# Minibinder variants against dimethyladenosine transferase

The target is dimethyladenosine transferase. Its binding site combines a helical stretch of basic, aromatic and aliphatic side chains with neighboring strands and loops, one of which presents a phenylalanine.

Target sequence: MTVSVIDTGPHQISRSVLVAAPVSDLFAIVADPRRHRELDGSGTVRATVSGPPRLAAGATFSVNMKAFGLPYRITSRVTAFEEDRLIEWRHPVGHRWRWQFSPESNGSTRVTETFDYSGMGRIKATIRYYDLIRAPKANAAGIEATLTQLQARYAPPGPTTT

Starting binder, 86 residues with three helices: SLAALILYIAMAVAKFLIDDYEKRKDDEEEVDEENKKNVKAMRRIYNLYKAGKLNVKKLSKREKPVYKDLLHLGLDTAHILFGANQ

Computed backbone of the complex, before any changes:
């Protein structure tokens, strides 16, 4: 199973996978900000999360981490929430992360993750800056890794020789 | 220090954004009073930094959010270009 590229408009990076799990199971992971580490695979064990035990419309959650030994905190706000269908949150600089879930008749779920940097920044040039430093390309790689790991979590065990 | 490096990168971002605005300020798509006010705030922050006079506690109500944006952008830049935060 491969990660599919989805075109969702300008200044958006979207990827989609089919996951062999019910929509409620997958939605619950994303709706619990403390479970986001299960999606990352990078071993960001230093991060701590504060916020509600489950996201809802208008909720905030914070990730406390270090960069180069400097502590910093990122507080995001949920900007869209539809049970078993959609969760979106906004980063302080204005870009958004969106998760969409579409159940399929075979019991699998199509999961789409989008990095949406349209309208980011208090200054219009911020989008041009992000393109200049290739932030969308880096985030595309991160989304692909996250979705691949999520798919693998629910895949049946493969033959030993693989 | 590592904090000084992130601030340096943040101010380099500020310079890019200011220069981009100056190149495009006669463009109708860039004519936005909110954008203009934010660039003015960013320019003042940048000038204070260059003069060695930046004091975050004395920044105005408009300047503080702009400064926080610059710090976030500086961290993002460092992460993207150097892969520094795992």
């Amino acid at each position: 199973m491969t990660v599919s590229v989805i075109d969702t408009g300008p200044h958006q990076i979207s990827r989609s996978v089919l996951v062999a799990a019910p929509v409620s199971d997958l939605f619950a992971i994303v709706a619990d900000p403390r479970r986001h580490r299960e999606l990352d695979g990078s071993g960001t064990v230093r991060a701590t999360v504060s916020g509600p035990p489950r996201l809802a419309a208008g909720a905030t959650f914070s990730v406390n981490m270090k960069a180069f030994g400097l502590p910093y905190r990122i507080t995001s706000r949920v900007t869209a929430f539809e049970e078993d269908r959609l969760i979106e949150w906004r980063h302080p600089v204005g870009h958004r992360w969106r998760w969409q879930f579409s159940p399929e008749s075979n019991g699998s779920t199509r999961v789409t993750e989008t990095f949406d940097y349209s309208g980011m920044g208090r200054i219009k040039a911020t989008i041009r800056y992000y393109d200049l430093i290739r932030a969308p390309k880096a985030n595309a790689a991160g989304i692909e890794a996250t979705l691949t790991q999520l798919q693998a979590r629910y895949a049946p065990p493969g033959p030993t020789t693989t | 220090s590592l904090a000084a490096l992130i601030l340096y990168i943040a101010m380099a971002v500020a310079k890019f954004l200011i220069d981009d605005y100056e190149k495009r300020k006669d463009d109708e798509e860039e004519v936005d009073e909110e954008n203009k006010k934010n660039v003015k705030a960013m320019r003042r922050i940048y000038n204070l930094y260059k003069a060695g006079k930046l004091n975050v506690k004395k920044l105005s109500k408009r300047e503080k959010p702009v400064y926080k944006d610059l710090l976030h952008l500086g961290l993002d830049t460092a992460h993207i270009l150097f892969g520094a935060n795992q």

All structures and binding outcomes here are computed predictions, with no laboratory measurement behind them. Each round mutates the template, meaning the best design so far, and is judged against it. Mutations always refer to the binder.

## Round 1: A84H

In the model, A84H leaves the binder about as sticky toward the target as before. The loop alanine rests against target F68, whereas histidine finds no lasting partner. Binder L2 meanwhile picks up target L70. The mutation is not kept.

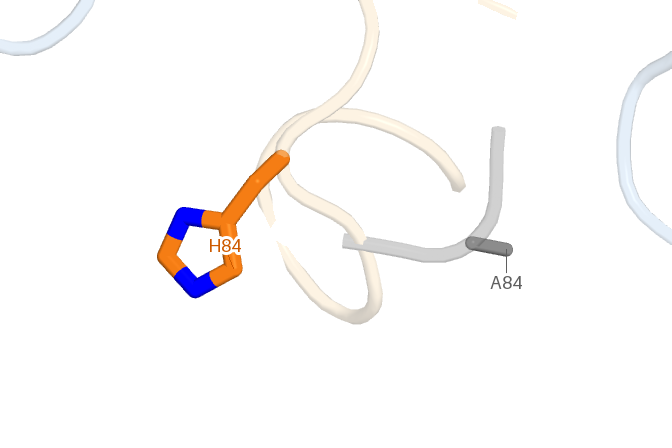
A84H with the old binder laid onto the new pose, old side chain gray and new orange; target residues, blue in close-ups, are too distant to be drawn. Here and below, any dashes link polar atoms that lie close in one sampled model; the description keeps to bonds found in a majority of the models.

## Round 2: D20N

When D20N is modeled, the stability of the complex is essentially unaffected. This helix 1 position stays against target A125, and its salt bridge to target R128 becomes a hydrogen bond. A neutral polar partner appears to serve the arginine about as well. The template keeps D20.

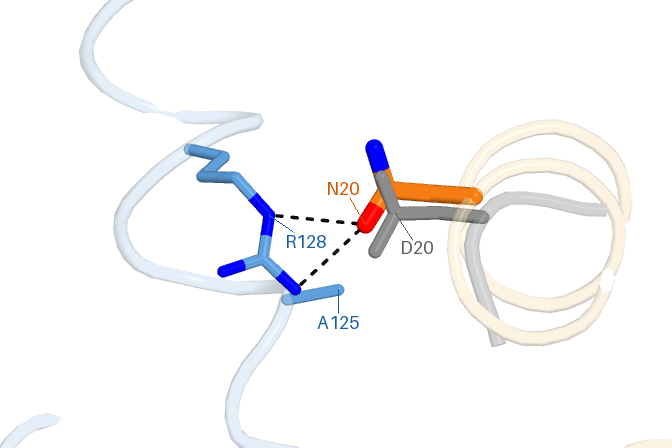
D20N beside target A125 and R128.

## Round 3: T77V

Predicted binding for T77V shows a loss relative to the template. The helix 3 threonine hydrogen-bonds to target Y129. Valine, similar in size but lacking the hydroxyl, makes nonpolar contact with target Y129 and I133, while binder L17 gains target I123. The added contact apparently cannot repay the missing hydrogen bond, and T77 stays.

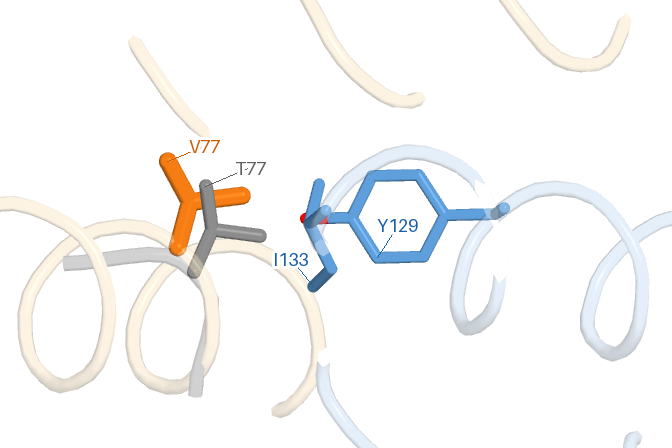
T77V with target Y129 and I133.

## Round 4: E29W

The E29W variant is predicted to perform on par with the template. The loop glutamate only grazes target K124, and tryptophan settles against nothing on the target. A large hydrophobic ring presumably offers little without a surface to cover, and it is not adopted.

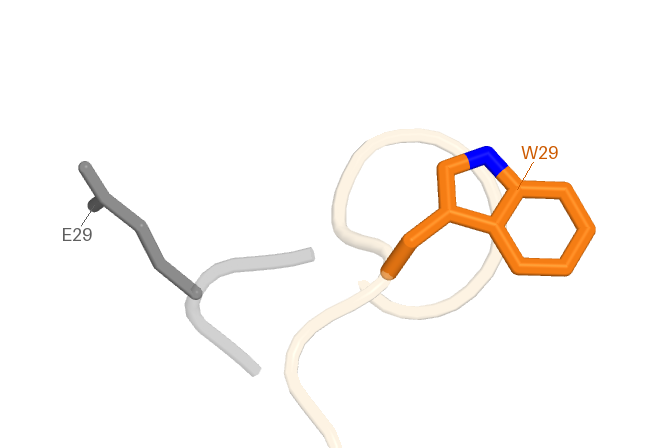
E29W with the old binder laid onto the new pose and no target residue near enough to draw.

## Round 5: D20S

With D20S, the binder is expected to grip the target about the same. Serine gives up target A125 and the salt bridge, but hydrogen-bonds to target R128 through both side chain and backbone. Binder R24 leaves that arginine, while binder E29 pairs with it and touches target K124. These shifts may offset the lost charge. The template is unchanged.

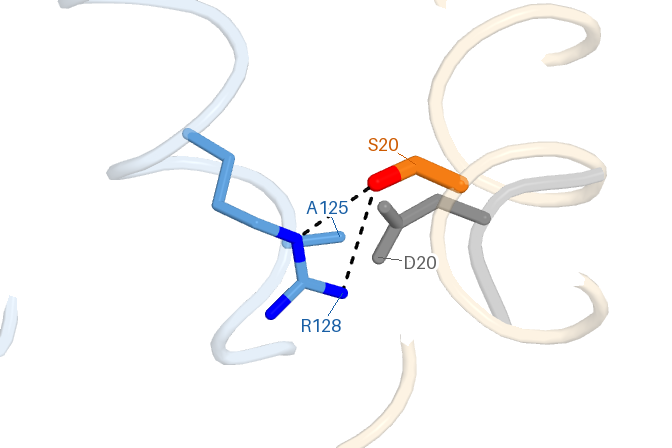
D20S near target A125 and R128.

## Round 6: E30V/D69S

E30V/D69S renders the binder far less sticky in the prediction. In the template, loop residue E30 forms a salt bridge with target R128, and D69 on helix 3 lies against target R122 and forms another. The variant cannot be placed reliably on the target, so its contacts are unknown. Losing acidic partners for the arginines is a plausible cause, though this round cannot apportion it. Both mutations are dropped.

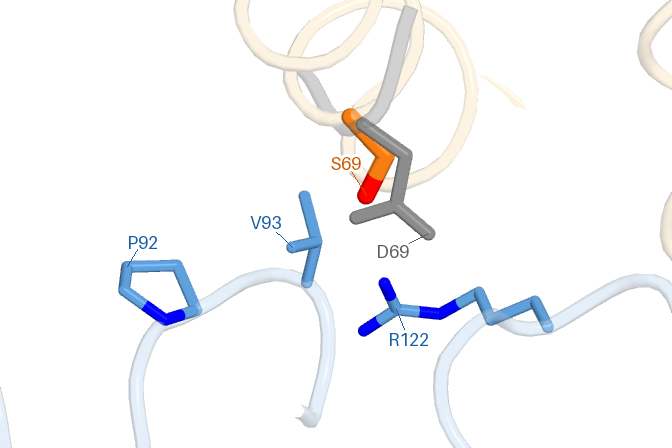
D69S laid onto the earlier design's pose, with target P92, V93 and R122.

## Round 7: N85L

Modeling N85L leaves the complex about as stable as before. The asparagine, in the binder's terminal loop, has no consistent target contact, and leucine merely brushes target V45, probably burying too little surface to matter. N85 remains.

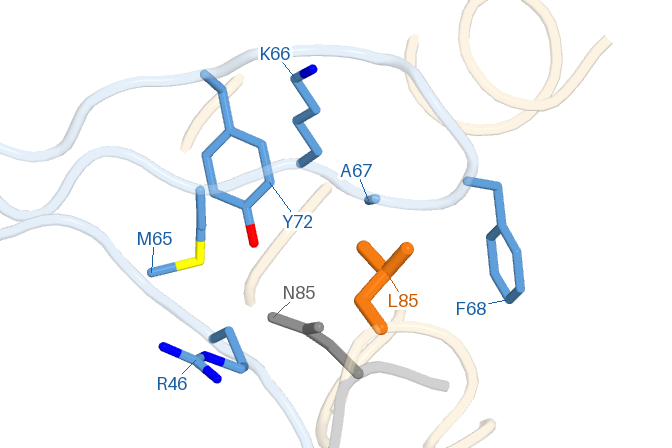
N85L with nearby target residues including R46, K66 and F68.

## Round 8: D69T

For D69T, the computed result is a large loss of binding relative to the template. Threonine is neutral and cannot reproduce the salt bridge to target R122, and again no dependable bound arrangement emerges. Replacing D69 is thus enough for a severe predicted loss even with E30 present. The aspartate stays.

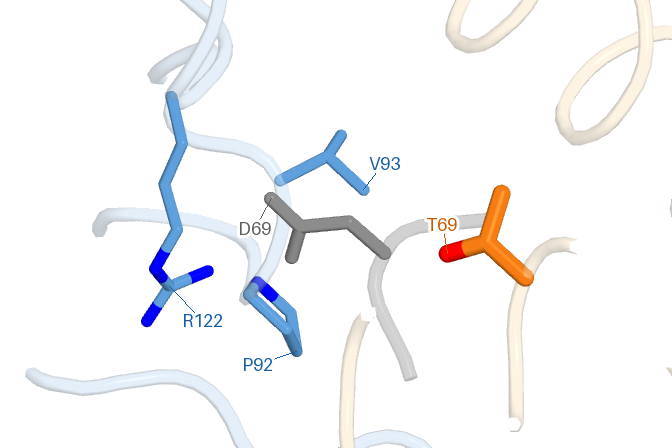
D69T laid onto the earlier design's pose, beside target P92, V93 and R122.

## Round 9: V13E/D69N

Against the target, V13E/D69N is predicted to perform worse than the template. On helix 1, E13 keeps valine's contact with target Y129 and adds a hydrogen bond to it. N69 loses the salt bridge and only skims target P92, V93 and R122. Among other shifts, binder H72 and A78 lose target H91 and F68, respectively. A need for negative charge at position 69 would fit all three substitutions there, although V13E may contribute here. Neither mutation is kept.

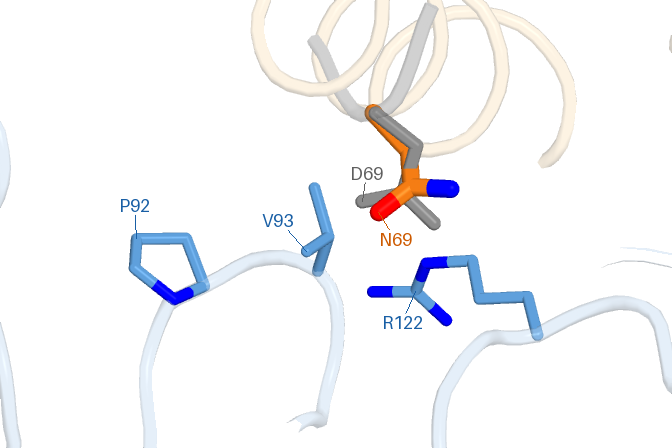
D69N with target P92, V93 and R122.

## Round 10: N85V

With N85V, the modeled grip is about the same. Valine makes glancing contact with target K66, where asparagine has no regular partner. Like leucine, it seems too peripheral to help, and the template stands.

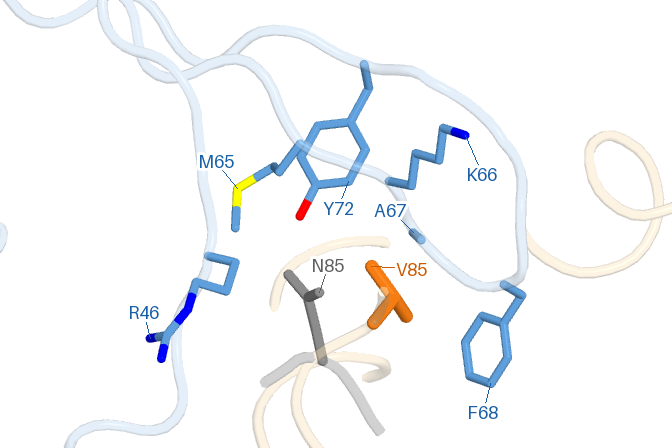
N85V with target residues including K66, A67 and F68.

## Round 11: M42A

M42A is predicted to make the binder stickier toward the target. The helix 2 methionine lies against target I123. Alanine hardly reaches that residue, but binder L17 now meets it. Removing a long, flexible side chain may let the surfaces fit more closely. The L17 contact is no guarantee of a gain, since it also appears with T77V. The M42A variant becomes the template.

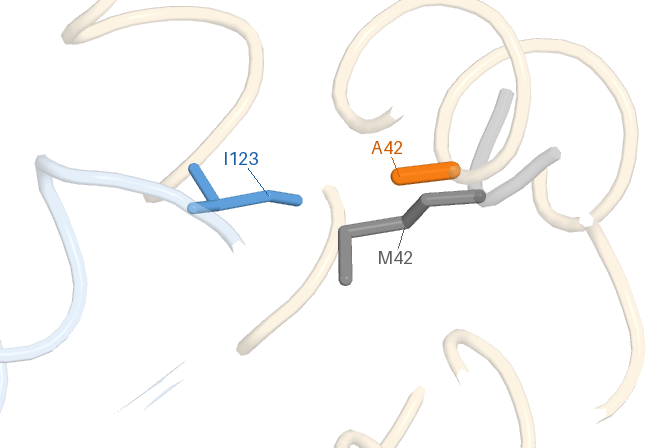
M42A next to target I123.

## Round 12: L2A/R24Q

When L2A/R24Q is modeled, the complex is stabilized. Both positions are on helix 1. A2 retains leucine's contact with target F68 but lets go of target G69. Binder L5 and I9 join in around F68, and binder L81 reaches target I133. R24 holds a positive charge close to target R128, whereas neutral Q24 only grazes it. Relieved repulsion and a better fit around F68 are both plausible, but their effects are not separated. Both mutations join M42A in the template.

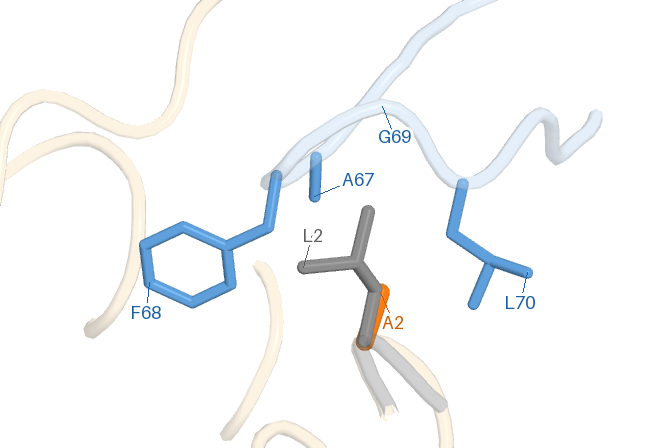
L2A with target A67, F68, G69 and L70.

## Round 13: F16Y/N38F

Computed binding for F16Y/N38F falls below that of the template. On helix 1, Y16 keeps phenylalanine's contacts with target Y129 and L132 but loses target R128. On helix 2, F38 still touches target R122 and I123 but cannot make asparagine's hydrogen bond to the R122 backbone. Binder N35 also loses its bond to the backbone of target K124, and binder D32 no longer rests against that lysine. Disrupting this polar network may outweigh the contacts gained elsewhere, though neither mutation is tested alone. Both are dropped.

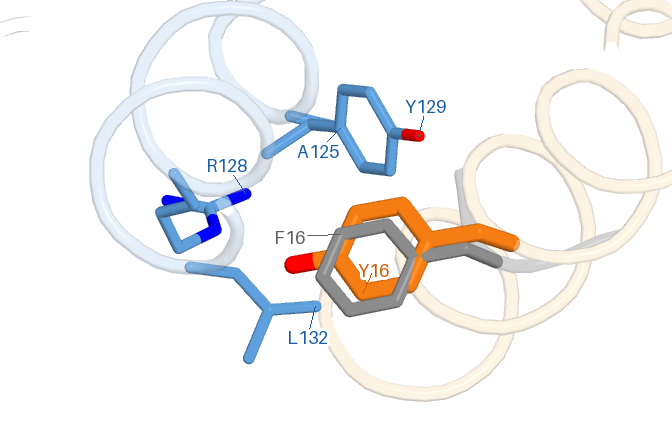
F16Y among target A125, R128, Y129 and L132.

## Round 14: D76I

The D76I variant is predicted to outperform the template. The helix 3 aspartate touches target Y130 and hydrogen-bonds to it, while isoleucine keeps only the nonpolar contact. Binder D69 also loses a hydrogen bond to the backbone of target R122. The likely explanation is that stripping water from a carboxylate in this fairly hydrophobic spot costs more than those bonds return. D76I is carried forward.

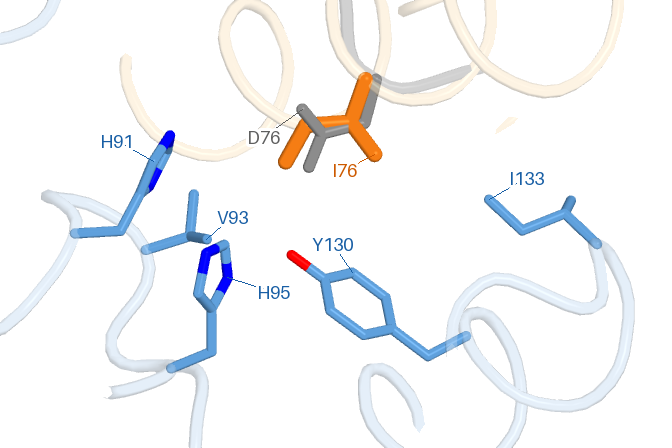
D76I with target H91, V93, H95, Y130 and I133.

## Round 15: D32N/Q86N

With D32N/Q86N, the binder is expected to hold the target about as well as before. Loop residue 32 stays against target K124 but loses its salt bridge. The last residue, previously unengaged, gains backbone-to-backbone hydrogen bonding with target F68 and G69. The effects may cancel or may both be small, and neither mutation is adopted.

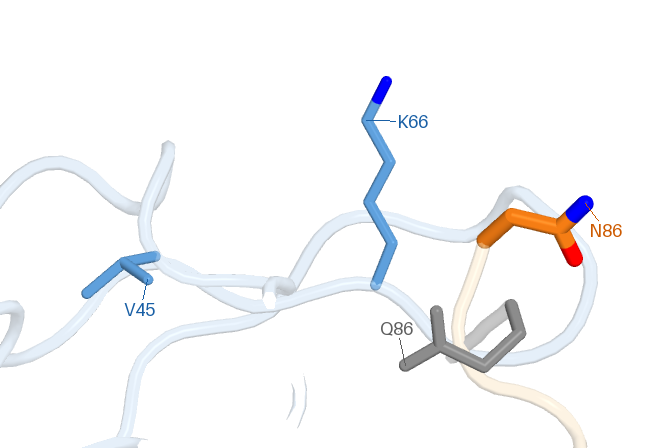
Q86N with target V45 and K66.

## Round 16: F16L/N85Y

F16L/N85Y leaves the binder's predicted stickiness about where it was. Of target R128, Y129 and L132, the smaller L16 retains only Y129, which binder L17 now also touches. Y85 lies against target T44, whereas asparagine only brushes target K66. Binder D20 and N38 lose some contact with target R128 and I123, respectively. Gains and losses may balance, and the template is unchanged.

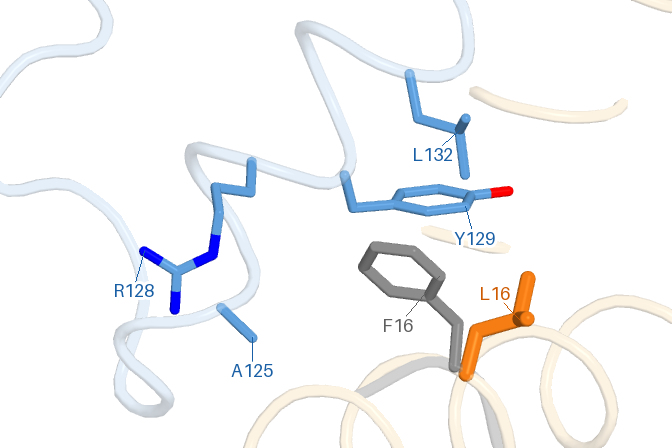
F16L among target A125, R128, Y129 and L132.

## Final design: L2A/R24Q/M42A/D76I

The best design is the template from round 14. It is predicted to bind far better than the start, and its interface is modeled with confidence.

Final sequence: SAAALILYIAMAVAKFLIDDYEKQKDDEEEVDEENKKNVKAARRIYNLYKAGKLNVKKLSKREKPVYKDLLHLGLITAHILFGANQ

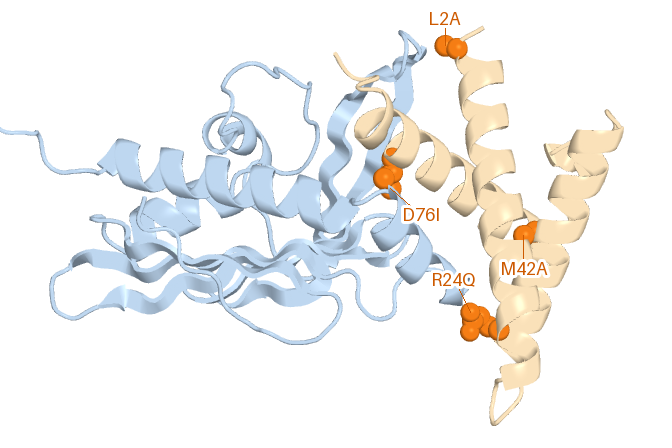
The final complex, target pale blue and binder pale orange, with the side chains changed by L2A/R24Q/M42A/D76I as orange spheres.

## What this target wants from a binder

The predictions favor a broad hydrophobic face with a few well-placed polar groups. Binder A2, L5, I6, I9, A78, F82 and A84 surround target F68. Binder V13, F16 and L17 cover target I123, A125, Y129 and L132, while binder L73, I76, I80 and L81 cover target Y130 and I133. Alanine is preferred to methionine at position 42, and isoleucine to aspartate at 76.

Among polar groups, the clearest preferences are aspartate at binder position 69, facing target R122, and the T77 hydroxyl, facing target Y129. Binder N35 and N38 bond to the target backbone and appear worth keeping, on less direct evidence. Position 20 tolerates neutral hydrogen-bonding side chains.

The models argue against neutralizing D69 or making position 77 nonpolar and, more tentatively, against placing positive charge beside target R128. Larger or more hydrophobic side chains at binder loop positions 29, 84 and 85 bring no predicted benefit.